Target, the immunity MXAN-0049 protein domain-containing protein from Enterobacteriaceae (possibly one domain of it): MYYRVTETYDDDLYTDATVINMEDVMSFRVTIPQKLGNSFPLLHLKLDSDLRPNDYFKSGPFVIVSSKMKAILESFNAEYEFFDVVITSDKTTYPKGDYFFAHLLCAIDFINKKQSIYKPYDSNDAFIEKVEKLIINERTLHGSPVAMLKNCFENITIYQDKLVEKLIKESVLGIEYEKLTSEI

Starting binder, a 122-residue nanobody: EVQLVESGGGVVQPGGSLRLSCAASGLTLDFFNMYWYRQAAGIERELIASIYSFGFTKYVDSVKGRFTISRDNSENTMYLQMNSLRAEDTGLYYCARGFPWWLEPDPEELYWGQGTLVTVSS

Predicted starting complex, target first:
Amino acid sequence: MYYRVTETYDDDLYTDATVINMEDVMSFRVTIPQKLGNSFPLLHLKLDSDLRPNDYFKSGPFVIVSSKMKAILESFNAEYEFFDVVITSDKTTYPKGDYFFAHLLCAIDFINKKQSIYKPYDSNDAFIEKVEKLIINERTLHGSPVAMLKNCFENITIYQDKLVEKLIKESVLGIEYEKLTSEI
Amino acid sequence: EVQLVESGGGVVQPGGSLRLSCAASGLTLDFFNMYWYRQAAGIERELIASIYSFGFTKYVDSVKGRFTISRDNSENTMYLQMNSLRAEDTGLYYCARGFPWWLEPDPEELYWGQGTLVTVSS
């Protein structure tokens, strides 16, 4: 059983942060599931408010997770690289170790194209531009705790139900979960 | 069928303004990074402005403070507002769509429009 995960849209819970050193990181391919390696620089974020950031949020192309969420992902052996982040507001600094850029390394072609509704990018159906209705082939996942959809321009990330249950139990904030329909 | 169509080019005096449009059909601009390039006669295309799917914008130094890139996803259109135009701004202006996973564009991997001519002359 899998869930699609996205950043919360709840105005009371939303974290709005800007990458302030974007030019330091732009040469890295941060949105594809390949190791970035030890040369990836320290990522600097600025918050729009003095409220504590969520445990999960996005800043530009970067998925940011708290140290609490990182530990949970690691306990499931989720395939991530984690990179140091510093987050500042007008009044507060969150130093290295409080939050991380979580770079996902697992991409799987888990879409059931026969039962899903999607817009192909190209005529040979090699890439997907957008998914309107997602049905998954759960067997392709082989019990992976986390995966992004391979060959899709829309960012679609899914979490296994056991991971979702742990995140909810630990009160991890900032994630929206959508239960997916599976063909087993 | 996929198309990017530039419009809004023309002849303008130094110090004048133009607004370029890049309308997309058969493709969406959501999730994609978009760019403006400029080509003067006998010179390679130069990247001058970028707008990323997440809202970040970037400009080459020669146009900073004079040009503003924007997008309207509901209209499926990108714009370039060009103010304080100079003679050296003369050239063909191309819009381009890049992939969402590359922040630095590779010209060989971009989807190109046909271009619109801007002429700055007194």

The site had two main parts. One was the target's stretch from M22 to I32, with G60 and P61 alongside, which offered two methionines, other nonpolar side chains and the charged E23 and R29. The other combined the target's aromatic Y121, F127 and F153 with E129, K130 and E154. The nanobody's CDR2 faced the first part, CDR1 faced the second, and CDR3 spanned both.

All structures and binding outcomes here were computed, and none was measured. Numbering is sequential along each chain and follows no antibody scheme. Every mutation was in the binder, and each candidate was built on and compared with the baseline, meaning the best design up to that point.

Introduced together into the starting binder, F54I and W101H were a predicted setback for binding. In CDR2, F54 had rested against the target's M22, G60 and P61. In CDR3, W101 had made a backbone hydrogen bond to the target's T31 and lain against T31, I32, F127 and F153. The double mutant could not be placed reliably on the target. Shrinking two aromatic side chains probably removed useful nonpolar surface, though the cost could not be divided between them.

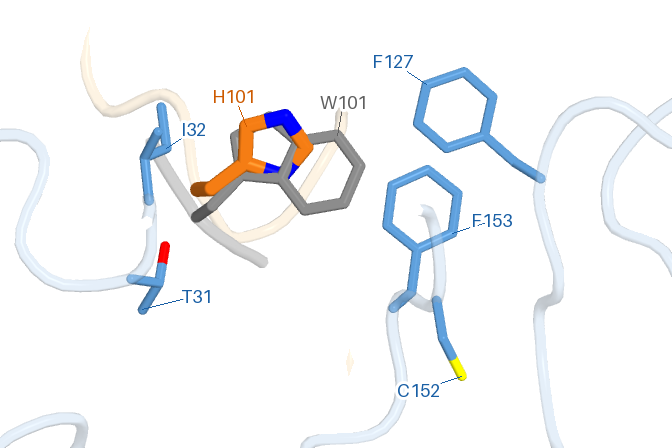
W101H near target residues T31, I32, F127 and F153, with the old side chain in gray, the new one in orange and the target's residues in blue. Only one of the repeated predictions is pictured each time, with dashes for its possible hydrogen bonds; the text follows the consensus of the predictions, so the two can differ.

L103F, in CDR3, had no appreciable effect on predicted binding. The leucine had touched only the target's M26, whereas the phenylalanine also reached M22, V30 and P61. A ring suits such nonpolar neighbors, so the contacts did not explain the lack of a gain. The starting design remained the baseline.

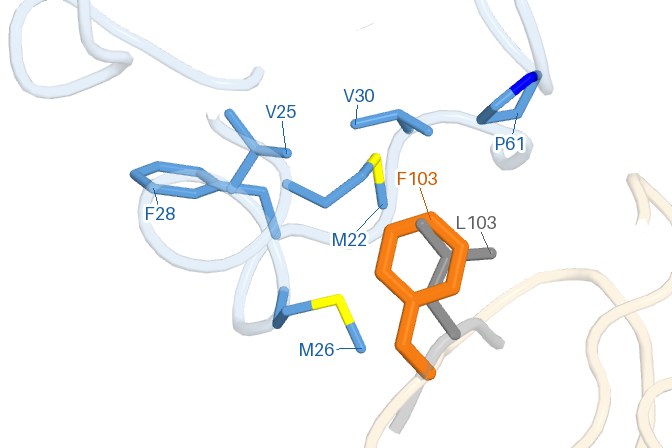
L103F among target residues M22, M26, V30 and P61.

With K58R included, the binder was expected to track the baseline closely. This CDR2 lysine had leaned on the target's M26, and arginine kept that contact while adding a salt bridge to the target's E23. Meanwhile, the binder's F56 lost its contact with M26. The two changes may have offset each other, and exposed salt bridges often contribute little because water already solvates the charges well. The mutation was not kept.

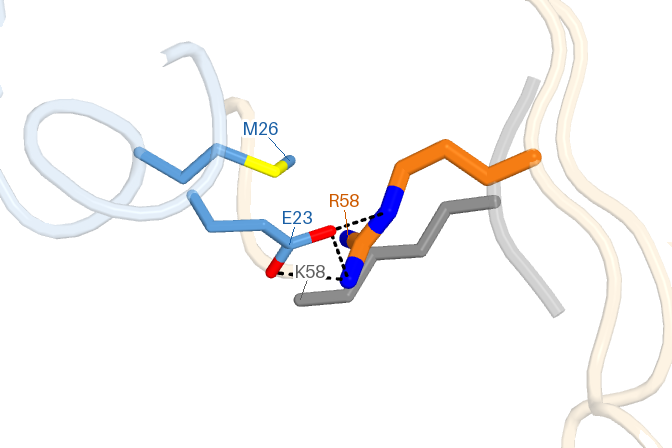
K58R beside the target's E23 and M26.

As a result of E104N, predicted affinity toward the target was lost. The CDR3 glutamate had only grazed the target's M26 and S27, yet a shorter, neutral amide in its place left the binding mode uncertain. Such slight contacts did not account for the drop, although an effect on loop shape or overall charge was possible.

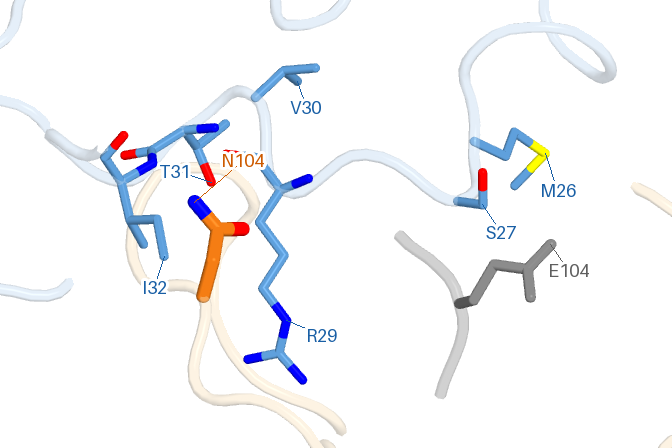
E104N overlaid on the earlier design's pose, near target residues M26, S27 and R29.

E104S, at the same position, was also a setback for modelled binding. Serine is small and uncharged, and it too gave no dependable complex. Two different polar replacements had now fallen short, suggesting that the glutamate's charge or length mattered beyond its light touch on the target's M26 and S27. The binder kept E104.

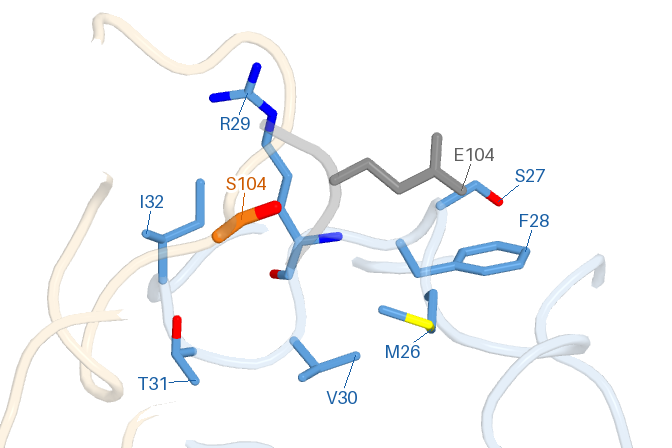
E104S superimposed on the earlier design's pose, with the target's M26 through I32.

F54M weakened predicted binding. It replaced the ring that had covered the target's M22, G60 and P61 with a flexible chain, and no clear binding geometry emerged. Since methionine is also hydrophobic, this spot seemed to need more than a greasy side chain. Glycine leaves the backbone exposed and proline presents a ring of C–H groups, both of which sit well against a flat aromatic face.

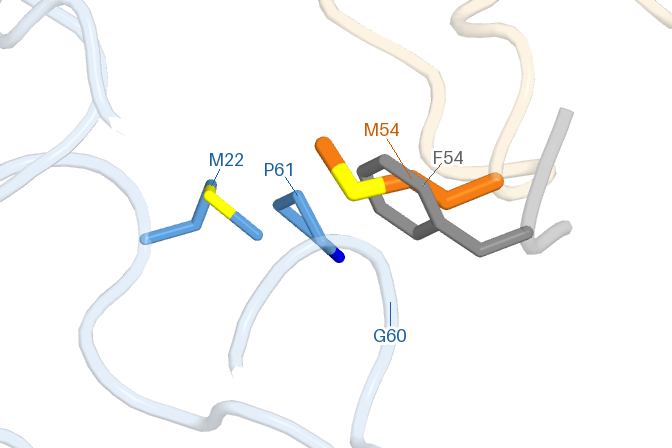
F54M next to target residues M22, G60 and P61.

As long as it carried Y52W and F56V, the binder was expected to underperform the baseline. Both CDR2 rings had contacted the target's M26, and F56 had also touched M22. The candidate's position on the target was too uncertain to assign new contacts. Tryptophan may have crowded the site, or valine may have been too short to reach the methionines, but neither mutation was tested alone.

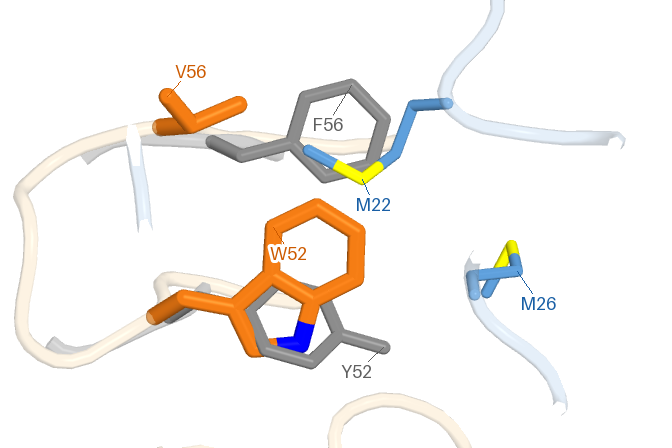
Y52W and F56V with the target's M22 and M26.

As a result of F56Y and L103F together, predicted affinity was gained. Y56 kept the old ring's contacts with the target's M22 and M26, while F103 again extended from M26 to M22, V30 and P61. Across the interface, the binder's R97 picked up a salt bridge to the target's E129. Because L103F alone had been neutral, the tyrosine presumably contributed, either by itself or in cooperation with F103. Both mutations were carried forward in the new baseline.

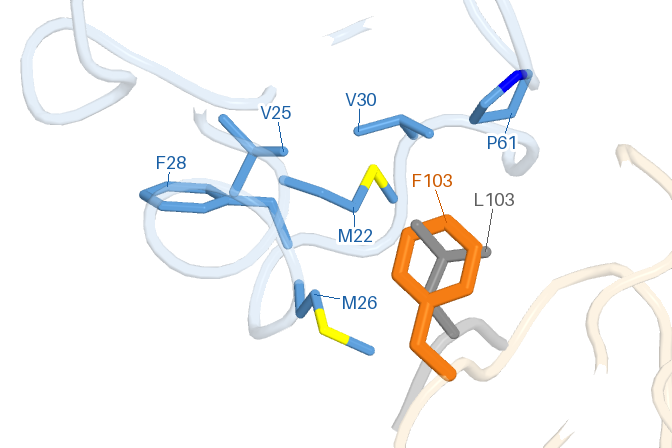
The L103F mutation of this pair, with target residues M22, M26, V30 and P61.

Introduced into that baseline, F54W was a predicted improvement for binding. Tryptophan met the same target residues as phenylalanine had, namely M22, G60 and P61. Its larger ring system likely covered them more fully, which would agree with the poor showing of the ringless methionine. W54 was retained.

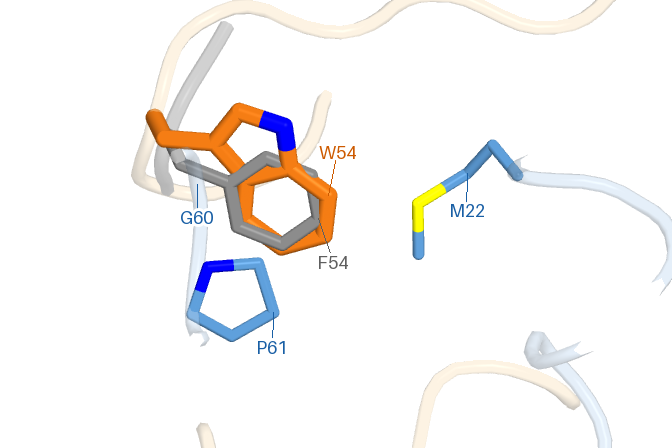
F54W against the target's M22, G60 and P61.

K58R, tried on this updated baseline, left predicted binding about the same. Here the lysine only brushed the target's M26, while arginine lay against it and formed a salt bridge with E23. The binder's neighboring ring, now Y56, once more lost its contact with M26, hinting that positions 56 and 58 competed for that methionine. The lysine stayed.

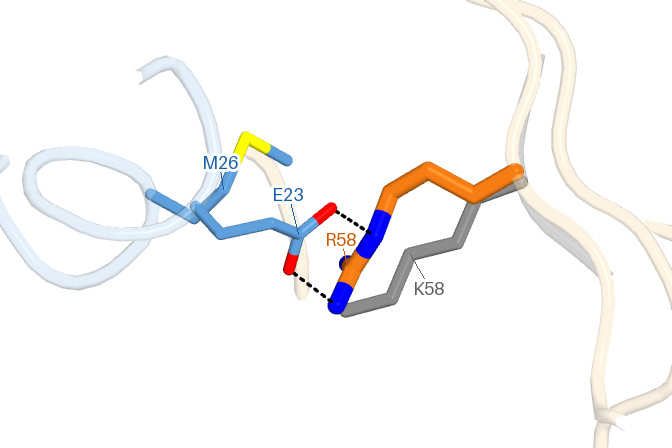
K58R in this candidate, shown with target residues E23 and M26.

With R97Y included, the binder was predicted to outbind the baseline by a wide margin. At the start of CDR3, arginine had formed a salt bridge with the target's E129. Tyrosine gave that up to lie against the target's Y121 and hydrogen-bond to it. CDR1 also gained contacts, as the binder's L27 and F32 reached the target's Y121 and its F31 reached the target's F153.

Backbone hydrogen bonds from binder G26 to target K119 and from binder P100 to target T31 disappeared in the exchange. A snug, largely aromatic cluster around Y121 was apparently worth more than the polar contacts it displaced, and Y97 joined the baseline.

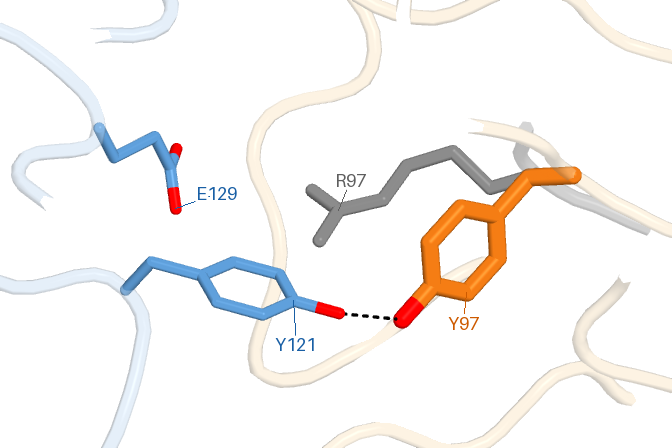
R97Y with the target's Y121 and E129.

As a result of Y56V and W101Q, a great deal of predicted affinity was lost. In the current baseline, Y56 touched the target's M22 and M26 and hydrogen-bonded to E23, while W101 nestled against the target's R29, I32, F127 and F153. With both rings gone, no trustworthy arrangement of the complex was found. Either loss could have been damaging, and this pair did not separate them.

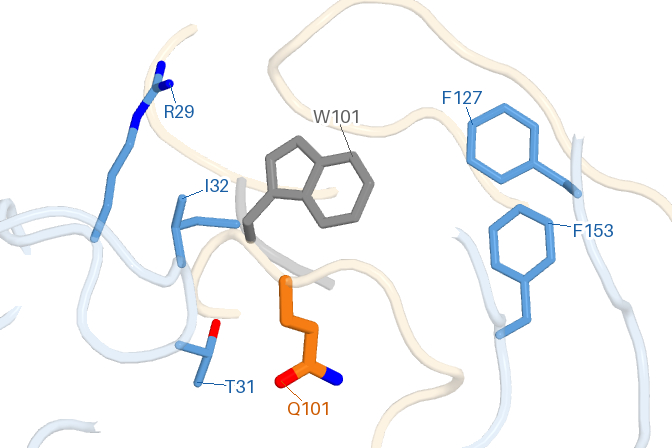
W101Q among target residues R29, I32, F127 and F153.

W54V proved a large setback for computed binding. The broad indole over the target's M22, G60 and P61 became a short, branched side chain, and the binder no longer had a well-defined placement. Valine probably could not span the patch. Across the single mutations at position 54, tryptophan had improved on phenylalanine, while both nonaromatic residues had fallen below their baselines.

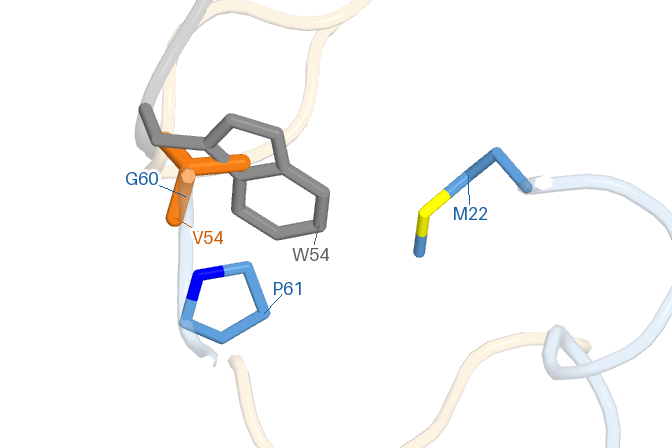
W54V laid onto the earlier design's pose, beside target residues M22, G60 and P61.

Y56M sharply weakened predicted binding. Methionine could supply neither the ring that had lain against the target's M22 and M26 nor a hydroxyl for E23, and its own contacts could not be modelled reliably. Methionine side chains, like those on the target here, often associate favorably with aromatic rings. A need for a ring at binder position 56 would also fit both losing pairs that put valine there.

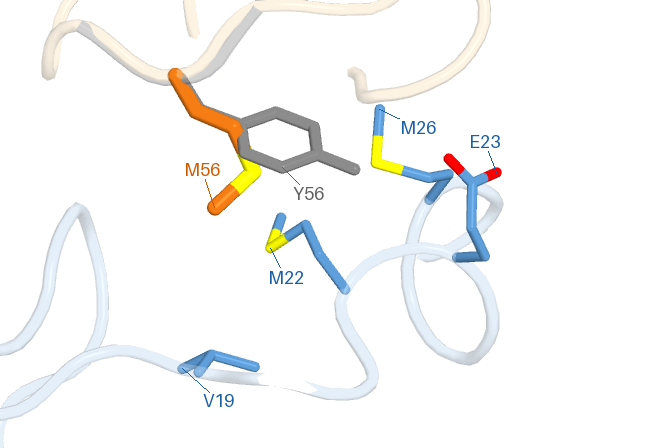
Y56M placed on the earlier design's pose, near the target's M22, E23 and M26.

As long as F103Y was present, the binder was expected to fall far short of the baseline. Phenylalanine had sat among the target's M22, M26, V30 and P61, and adding just a hydroxyl left no convincing bound model. The likely reason was that this nonpolar pocket lacked either the room or a hydrogen-bonding partner for it. Tyrosine had been acceptable at binder position 56, where the target's E23 was within reach.

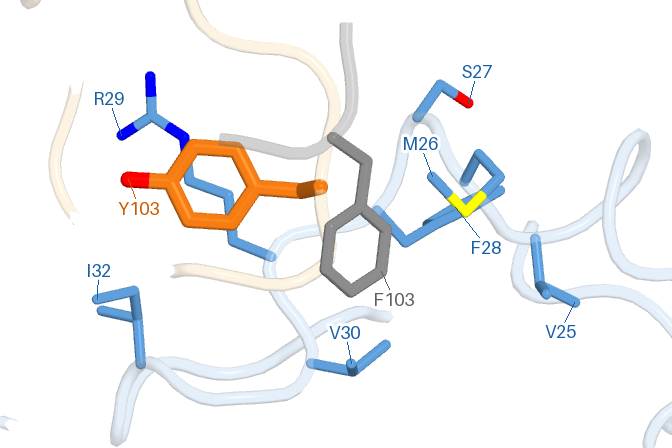
F103Y with target residues including V25, M26, F28 and V30.

With F103L and E104R combined, affinity was lost in the prediction. Leucine kept only the contact with the target's M26, giving up M22, V30 and P61. Arginine touched M26, as the glutamate had in this baseline, and added a contact with the target's S27 and a backbone-to-backbone hydrogen bond with M26. The binder's Y56 also lost its hydrogen bond to the target's E23. The emptier pocket may have outweighed the additions, but the charge reversal could have contributed too.

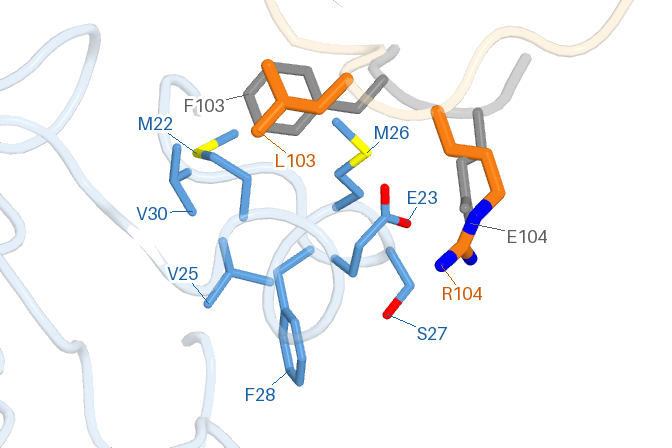
F103L and E104R near the target's M22, E23, M26, S27 and V30.

Introduced on its own, W101L was a major setback for predicted binding. Leucine still touched the target's I32 and made a backbone hydrogen bond to T31, but it no longer reached R29, F127 or F153. This candidate isolated position 101, and it suggested that the full breadth of tryptophan was needed to bridge the two parts of the site.

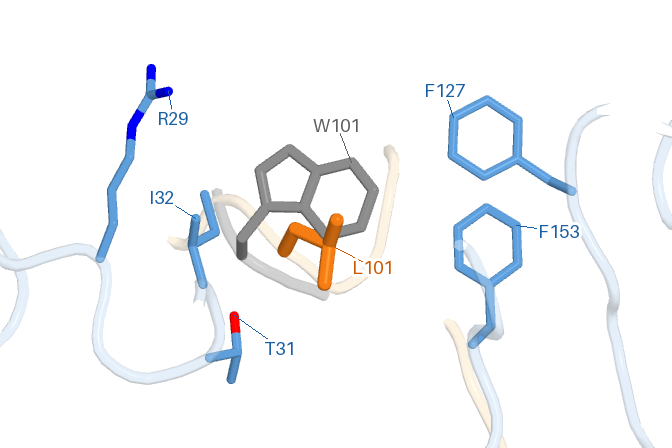
W101L with target residues R29, T31, I32, F127 and F153.

The best design overall was the candidate that added R97Y. It carried F54W, F56Y, R97Y and L103F and was predicted to bind far better than the start, with a confidently modelled interface.

Its sequence: EVQLVESGGGVVQPGGSLRLSCAASGLTLDFFNMYWYRQAAGIERELIASIYSWGYTKYVDSVKGRFTISRDNSENTMYLQMNSLRAEDTGLYYCAYGFPWWFEPDPEELYWGQGTLVTVSS

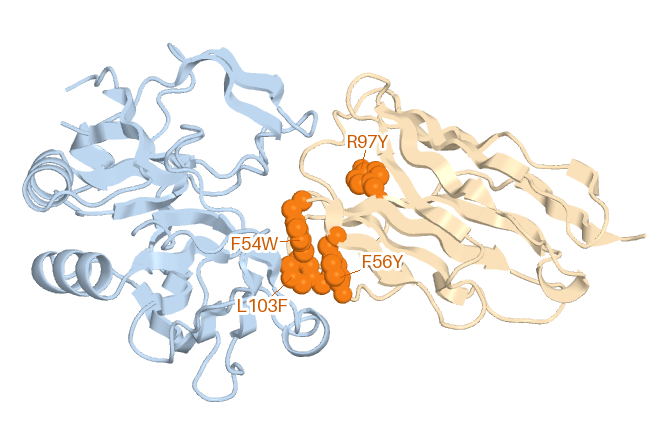
The whole final complex, with the target in pale blue, the binder in pale orange and the side chains that differ from the start as orange spheres.

Taken together, the predictions favored a binder that presented aromatic rings to both parts of this site. Around the target's M22, M26 and P61, they favored tryptophan at binder position 54, tyrosine at 56 within reach of the target's E23, and, alongside that tyrosine, phenylalanine at 103. On the other side, they favored tyrosine at 97 against the target's Y121 and tryptophan at 101 stretching from the target's R29 and I32 to F127 and F153. The binder's T28, F31, F32, F99, P100 and W102 also lined the interface but were never varied, and Y52 was changed only as part of a pair.

The changes to avoid, by these predictions, were smaller or nonaromatic side chains at binder positions 54, 56 and 101, and a hydroxyl on the ring at 103. Glutamate was best left at 104 despite its modest contacts, while lysine and arginine served about equally at 58. Matching ring size and polarity to each patch appeared to count for more than adding a salt bridge.